# Fitting a nanobody to a greasy patch with charged edges

A patch of small and branched hydrophobic side chains, bordered by a glutamate and an arginine, poses a mixed chemical problem. A binder has to cover the nonpolar surface without stranding either charge away from water or a partner. Here that patch belonged to a bacterial HTH luxR-type domain-containing protein, and the binder was a nanobody (VHH). All structures and outcomes below came from prediction, and no binding was measured.

Target sequence: MQKITYSSSMSLTPNHRLSVRELEVLKLIAEGQSNFEIAAHLYLSHSTVKTHVRAIFNKLGVDHRVQAAVAALRQGLI

Starting nanobody: QVQLQESGGGLVQAGGSLRLSCAASGSVSSIDYMGWYRQAPGKQREFVAISSKSLTIYAGSVKGRFTISRDNAKNTVYLQMNSLEPEDTAVYYCNVGIGRSEYWGQGTQVTVSA

Structure prediction before any mutation:
Amino acid sequence: MQKITYSSSMSLTPNHRLSVRELEVLKLIAEGQSNFEIAAHLYLSHSTVKTHVRAIFNKLGVDHRVQAAVAALRQGLI
Amino acid sequence: QVQLQESGGGLVQAGGSLRLSCAASGSVSSIDYMGWYRQAPGKQREFVAISSKSLTIYAGSVKGRFTISRDNAKNTVYLQMNSLEPEDTAVYYCNVGIGRSEYWGQGTQVTVSA
């Protein structure tokens, strides 16, 4: 027997803090691109991509790429 | 109201396969994502797989052994689990997002014996 559960709660903080560039990087993370692939895609240095990735993880409250991608999808950021 | 009905769990030997199903019914309009989480005894619930119209994401621990799929006409998500290991033993929960709301099933037990 399945139970109905309704939840309307979402974090109000993370997606209002991501920059346009950070959202671009997050989309590519969710598509499975490595930092080197992202850097090539966006014409950025690898170190700049790493800085964006760190900022994204901090703003989303996650520890690694899979968590960031799942959060992005569930929160409708991508 | 949305209802989630999970099925397909059970007992299986290591190396075996199971297919989980989760059907969403009720006030179901446009489903944004459907996915699976699992929780082993004494552990935190962990992500397994999730599917939206544009993306599919898997946890690293299920490394090509699990395949998520959807039948949009039936509002149903499946999890094909191959090459099962004892560490896959857990309660598997269906997770569905519609708009700004999310829903969880009550879970189905998967037990993988050595």

Numbering runs sequentially along each chain and follows no antibody scheme. The site comprised the target's helical residues A30, E31, V66, A69, V70, L73 and R74, plus loop residue I78. The nanobody met it with all three CDRs and with its framework, where Y37 hydrogen-bonded to target R74 and F47 covered target V66 and V70. Each candidate was built from the current lead and compared with it.

## Y33D

Y33D was predicted to be strongly deleterious. The binder's Y33, in CDR1, had rested against target L73 and R74, and with aspartate the model found no reliable pose. An acid beside an arginine sounds attractive, but it probably could not replace the ring's broad surface.

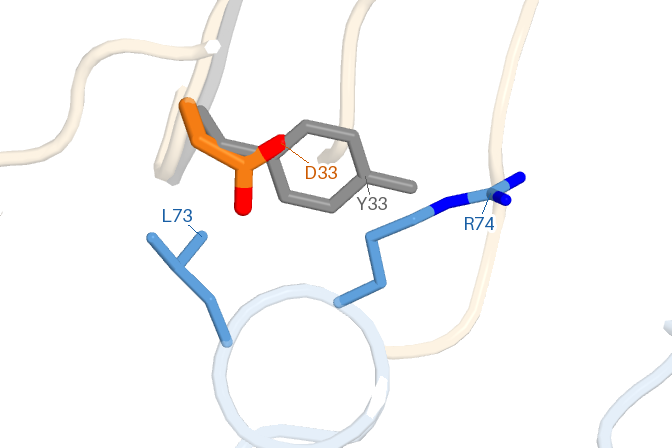
Y33D overlaid on the earlier pose near L73 and R74, with the old side chain gray, the new one orange and target residues blue. Here and below, any dashes link polar atoms that lie close in one sampled model; the text follows the consensus of the predictions, so the two can differ.

## E102V

The prediction for E102V was also severely deleterious. In CDR3, the binder's E102 had formed a salt bridge with target R74. Valine has no charge to offer, which likely explains why no convincing complex emerged.

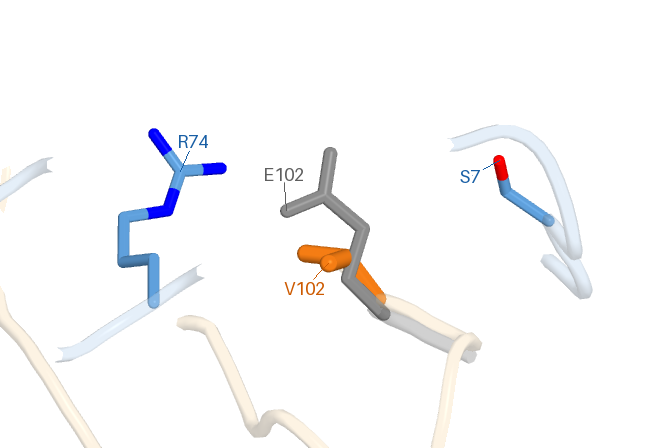
E102V overlaid on the earlier pose, with target S7 and R74.

## Y33I/Y58F

Together, Y33I and Y58F were predicted to be highly deleterious, leaving the binder's placement uncertain. One edit removed the ring lying against target L73 and R74. The other took the hydroxyl from a CDR2 tyrosine that only grazed target V66. Their effects could not be separated.

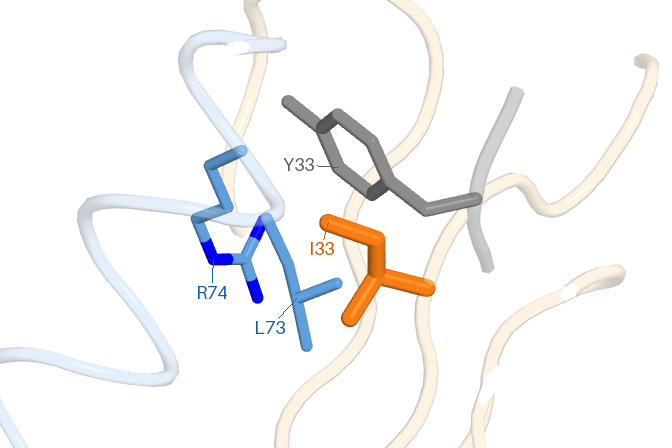
Y33I with target L73 and R74.

## L55W

L55W came out as strongly deleterious in the prediction. The binder's L55, in CDR2, had nestled against target A30, E31 and I78, whereas tryptophan gave no dependable pose. Its large, rigid ring may have been too much for that space.

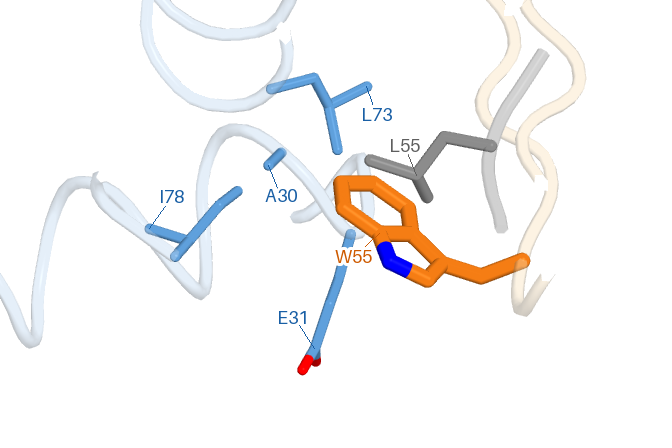
L55W with target A30, E31, L73 and I78.

## R100G

R100G was predicted to be beneficial. The binder's R100, in CDR3, had merely brushed target M10 and L12, and glycine made no lasting contact, so the contacts did not explain the gain. Glycine may have let the loop bend more comfortably. This candidate became the current lead.

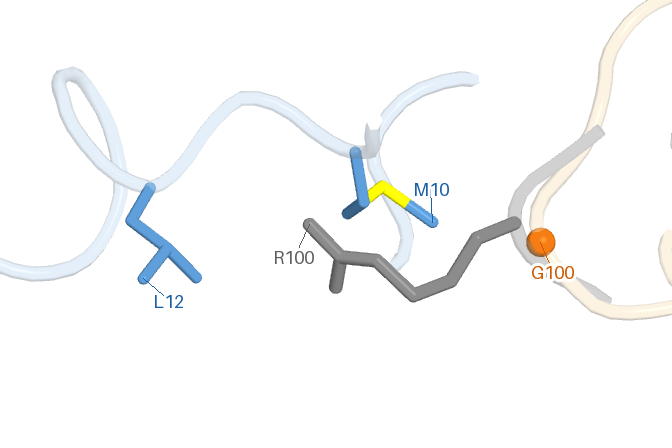
R100G with target M10 and L12.

## E102L

On the new lead, E102L was predicted to be sharply deleterious. Leucine is closer to glutamate in size than valine is, but it equally cannot form the salt bridge to target R74. The pose again became unreliable, pointing to the lost charge as the likely cause.

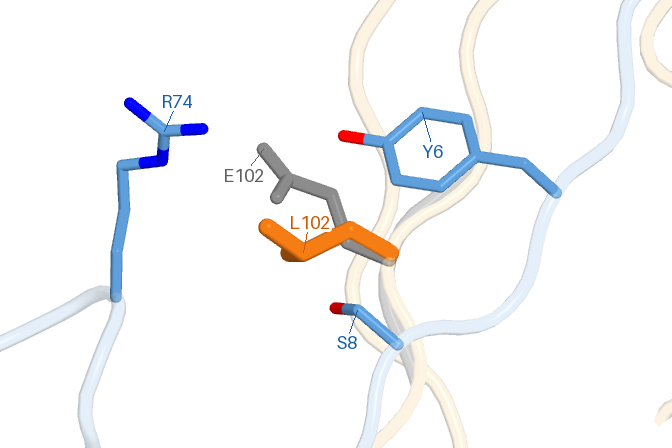
E102L overlaid on the earlier pose, with target Y6, S8 and R74.

## L55I

The predicted effect of L55I was neutral. In the current lead, the binder's L55 touched target A30 and E31. Isoleucine met A30, L73 and I78 in a shifted pose, while binder Y103 picked up target S7. One medium hydrophobic side chain apparently served as well as the other, and the lead stayed unchanged.

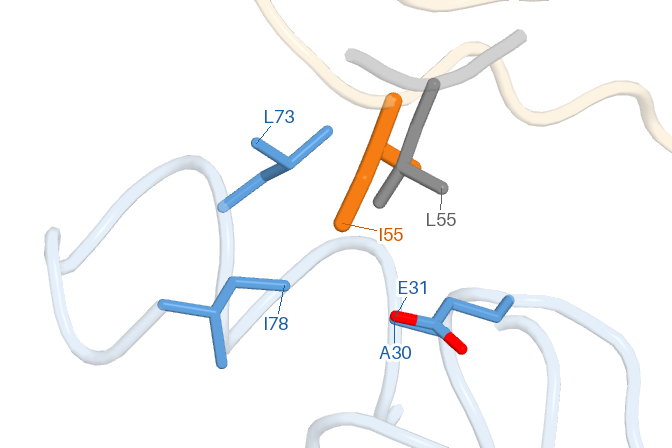
L55I with target A30, E31, L73 and I78.

## Y33D/E102S

Combining Y33D with E102S was predicted to be heavily deleterious. The binder gave up both its ring against target L73 and R74 and its salt bridge to R74, and no trustworthy pose remained. Y33D had already been damaging alone, so this revealed little about serine.

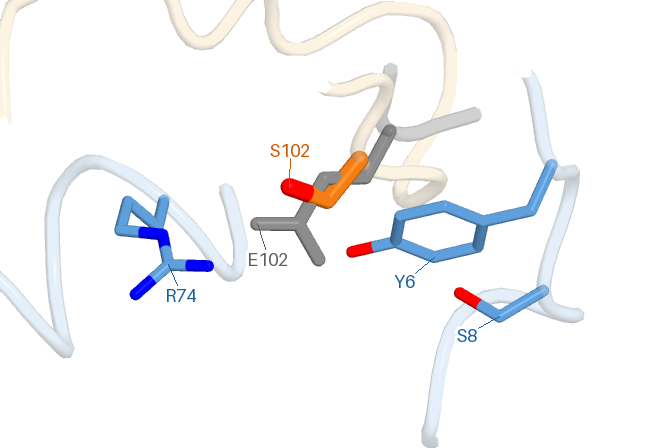
E102S overlaid on the earlier pose, with target Y6, S8 and R74.

## G100I

For G100I, the forecast was strongly deleterious. The binder's G100 had no stable target contact to lose, yet isoleucine left the complex poorly defined. Since the larger arginine had been tolerated, size alone was an unlikely cause. Branching next to the backbone may have restricted CDR3.

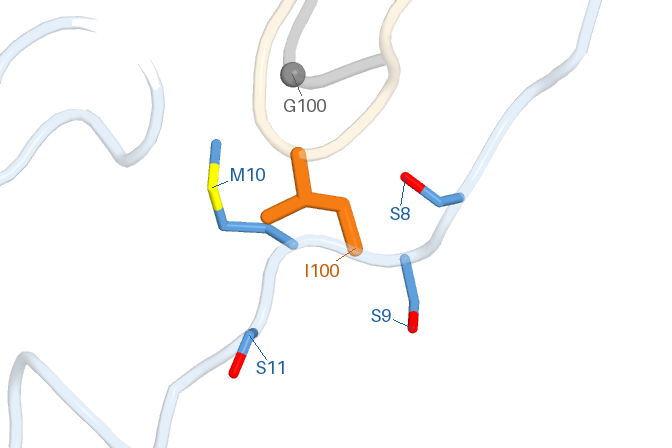
G100I overlaid on the earlier pose, with target S8, S9, M10 and S11.

## S101R

S101R was predicted to be neutral and was not kept. The binder's S101, in CDR3, had no persistent contact, and arginine only skimmed target S9 as the pose shifted. This position seemed exposed enough to accept a long side chain without profiting from it.

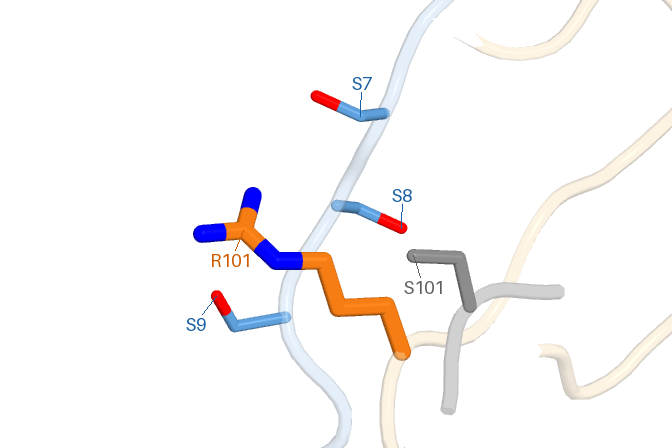
S101R with target S7, S8 and S9.

## Y33F/S101D

The pair Y33F/S101D was predicted to be severely deleterious, and the model could not settle on a pose. Phenylalanine removed only the hydroxyl from the ring that had met target L73 and R74, while aspartate added a negative charge beside binder E102. Either edit, or both, could have been responsible.

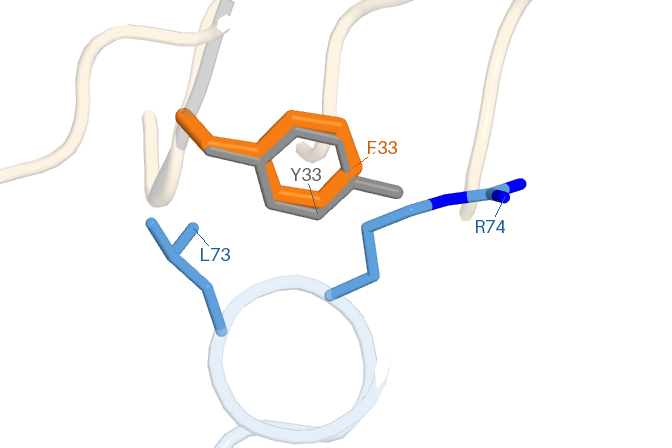
Y33F overlaid on the earlier pose, with target L73 and R74.

## D32N/L55I

D32N/L55I was predicted to be beneficial. Binder position 32, in CDR1, made no stable target contact as either aspartate or asparagine. Position 55 kept target A30 and traded E31 for L73. Because L55I alone had been neutral on the same lead, the gain probably needed D32N, alone or in combination, though the contacts did not show why. Both edits entered the current lead.

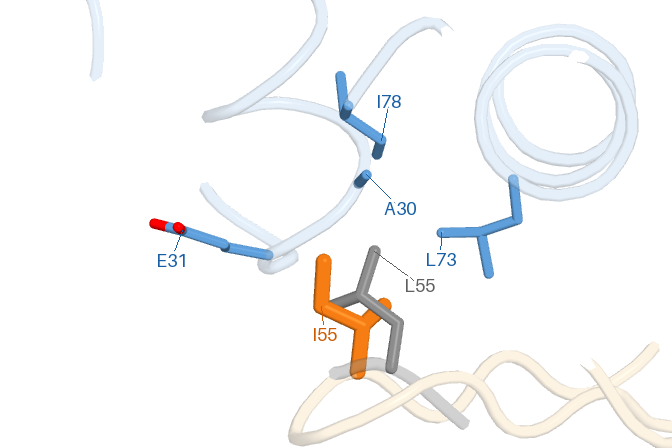
L55I with target A30, E31, L73 and I78.

## Y33L

Modelling rated Y33L as strongly deleterious. In this lead, the binder's Y33 lay against target R74. Leucine contacted L73 instead, and binder I55 gained target E31. Hydrophobic contact nearby seemed a poor substitute for a flat ring along the arginine.

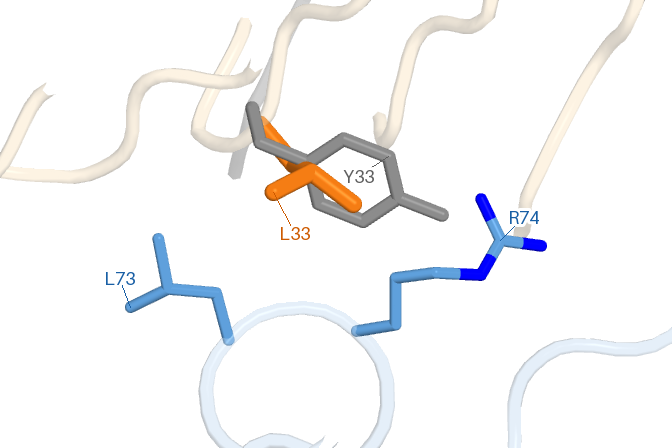
Y33L with target L73 and R74, the old binder overlaid on the new pose.

## Y33D, revisited

Applied to the current lead, Y33D was again predicted to be highly deleterious. This time aspartate both touched target R74, as tyrosine had, and formed a salt bridge with it. But the pose moved, binder Y37 lost its hydrogen bond to R74, and binder I57 lost target V70. The new ion pair apparently could not repay the loss of the ring and those contacts.

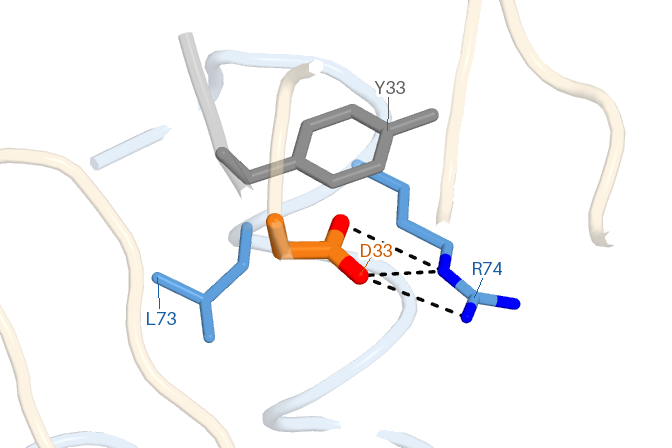
Y33D with target L73 and R74.

## I57M

I57M was predicted to be deleterious, though less drastically. The binder's I57, in CDR2, had covered target A69, V70 and L73, whereas methionine reached V66 and A69. As the pose shifted, binder I50 lost target R74 and binder S52 lost target L73. The longer side chain may have nudged the neighbouring residues out of place.

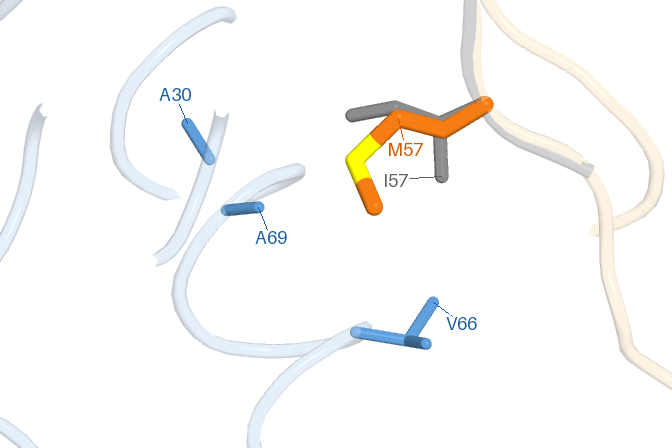
I57M with target A30, V66 and A69, the old binder overlaid on the new pose.

## S101T

The prediction for S101T was neutral. Neither serine nor threonine held a target contact, although the pose shifted and binder I55 gained target E31. As with arginine, the position seemed to matter little, and the lead was retained.

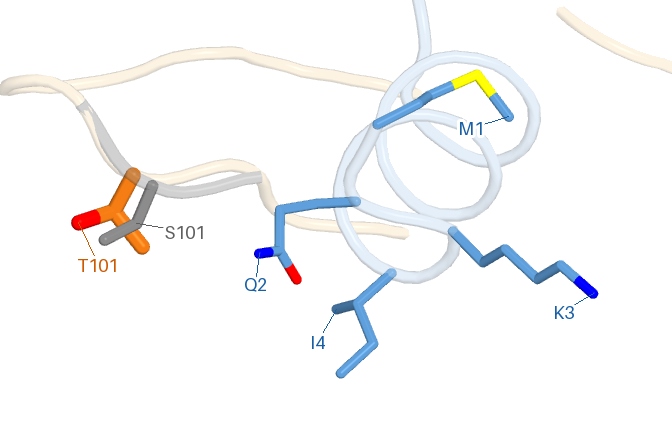
S101T with target M1, Q2, K3 and I4.

## I57V

I57V was predicted to be beneficial. Valine kept target A69 but let go of V70 and L73, while a shift in pose brought binder I55 against target E31. That contact had also appeared in candidates that did not improve, so it was hardly the whole explanation. Taken with the methionine result, a shorter side chain may have let CDR2 settle better. This candidate became the current lead.

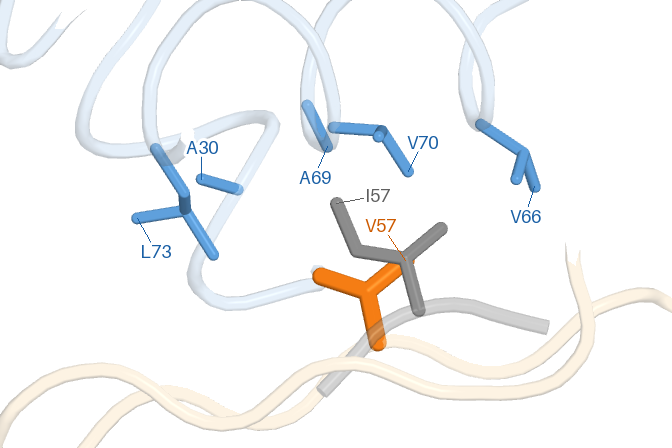
I57V with target A30, V66, A69, V70 and L73.

## T56Y

T56Y was predicted to make no real difference. The pose shifted, but tyrosine at this CDR2 position only grazed target A30, just as threonine had. The ring appeared to find no useful surface, and the edit was dropped.

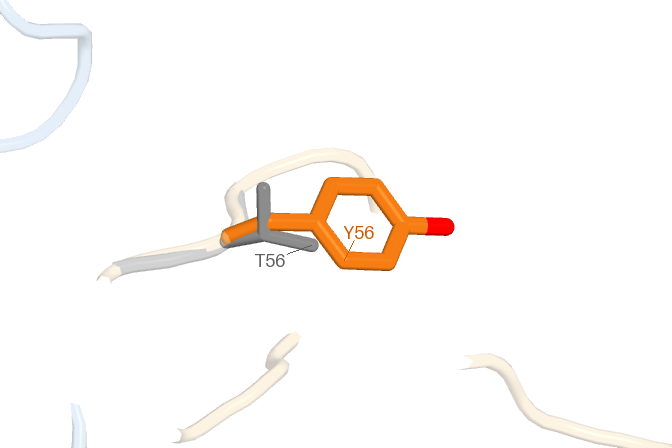
T56Y with the old binder overlaid on the new pose and no target residue near enough to draw.

## What this target wants

The best design carried D32N/L55I/I57V/R100G. It was predicted to be far better than the start, although confidence in its interface was only moderate.

Final nanobody: QVQLQESGGGLVQAGGSLRLSCAASGSVSSINYMGWYRQAPGKQREFVAISSKSITVYAGSVKGRFTISRDNAKNTVYLQMNSLEPEDTAVYYCNVGIGGSEYWGQGTQVTVSA

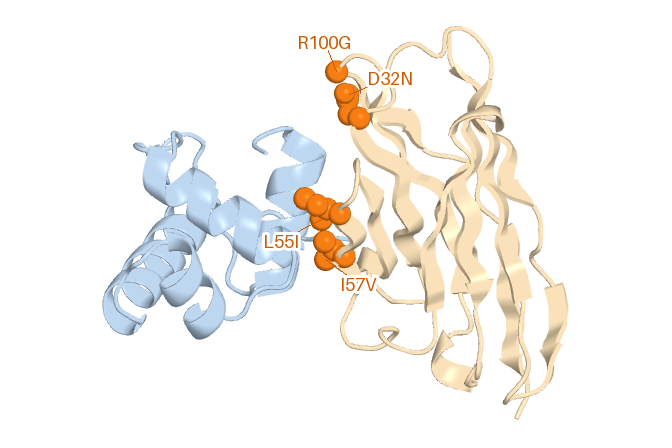
The final complex, with the target pale blue, the binder pale orange and the changed side chains as orange spheres.

Above all, the predictions favor a binder that surrounds target R74, with tyrosine at 33 lying against it, Y37 hydrogen-bonding to it and glutamate at 102 pairing with its charge. Every candidate that altered binder position 33 or 102 fared far worse. Aspartate or leucine at 33 and valine or leucine at 102 are the clearest things to avoid.

Across the hydrophobic patch, the predictions favor modest aliphatic side chains in CDR2: isoleucine or leucine at 55 near target A30 and E31, and valine at 57 against target A69. They disfavor tryptophan at 55 and methionine at 57. Binder F47 covered target V66 and V70, and I50 and S52 met target L73, but these positions, like Y37, were never varied.

Away from the main contacts, the predictions favor glycine at binder position 100 and strongly disfavor isoleucine there. Asparagine at 32 has support only alongside L55I, and the single edits at 56 and 101 offered no predicted gain.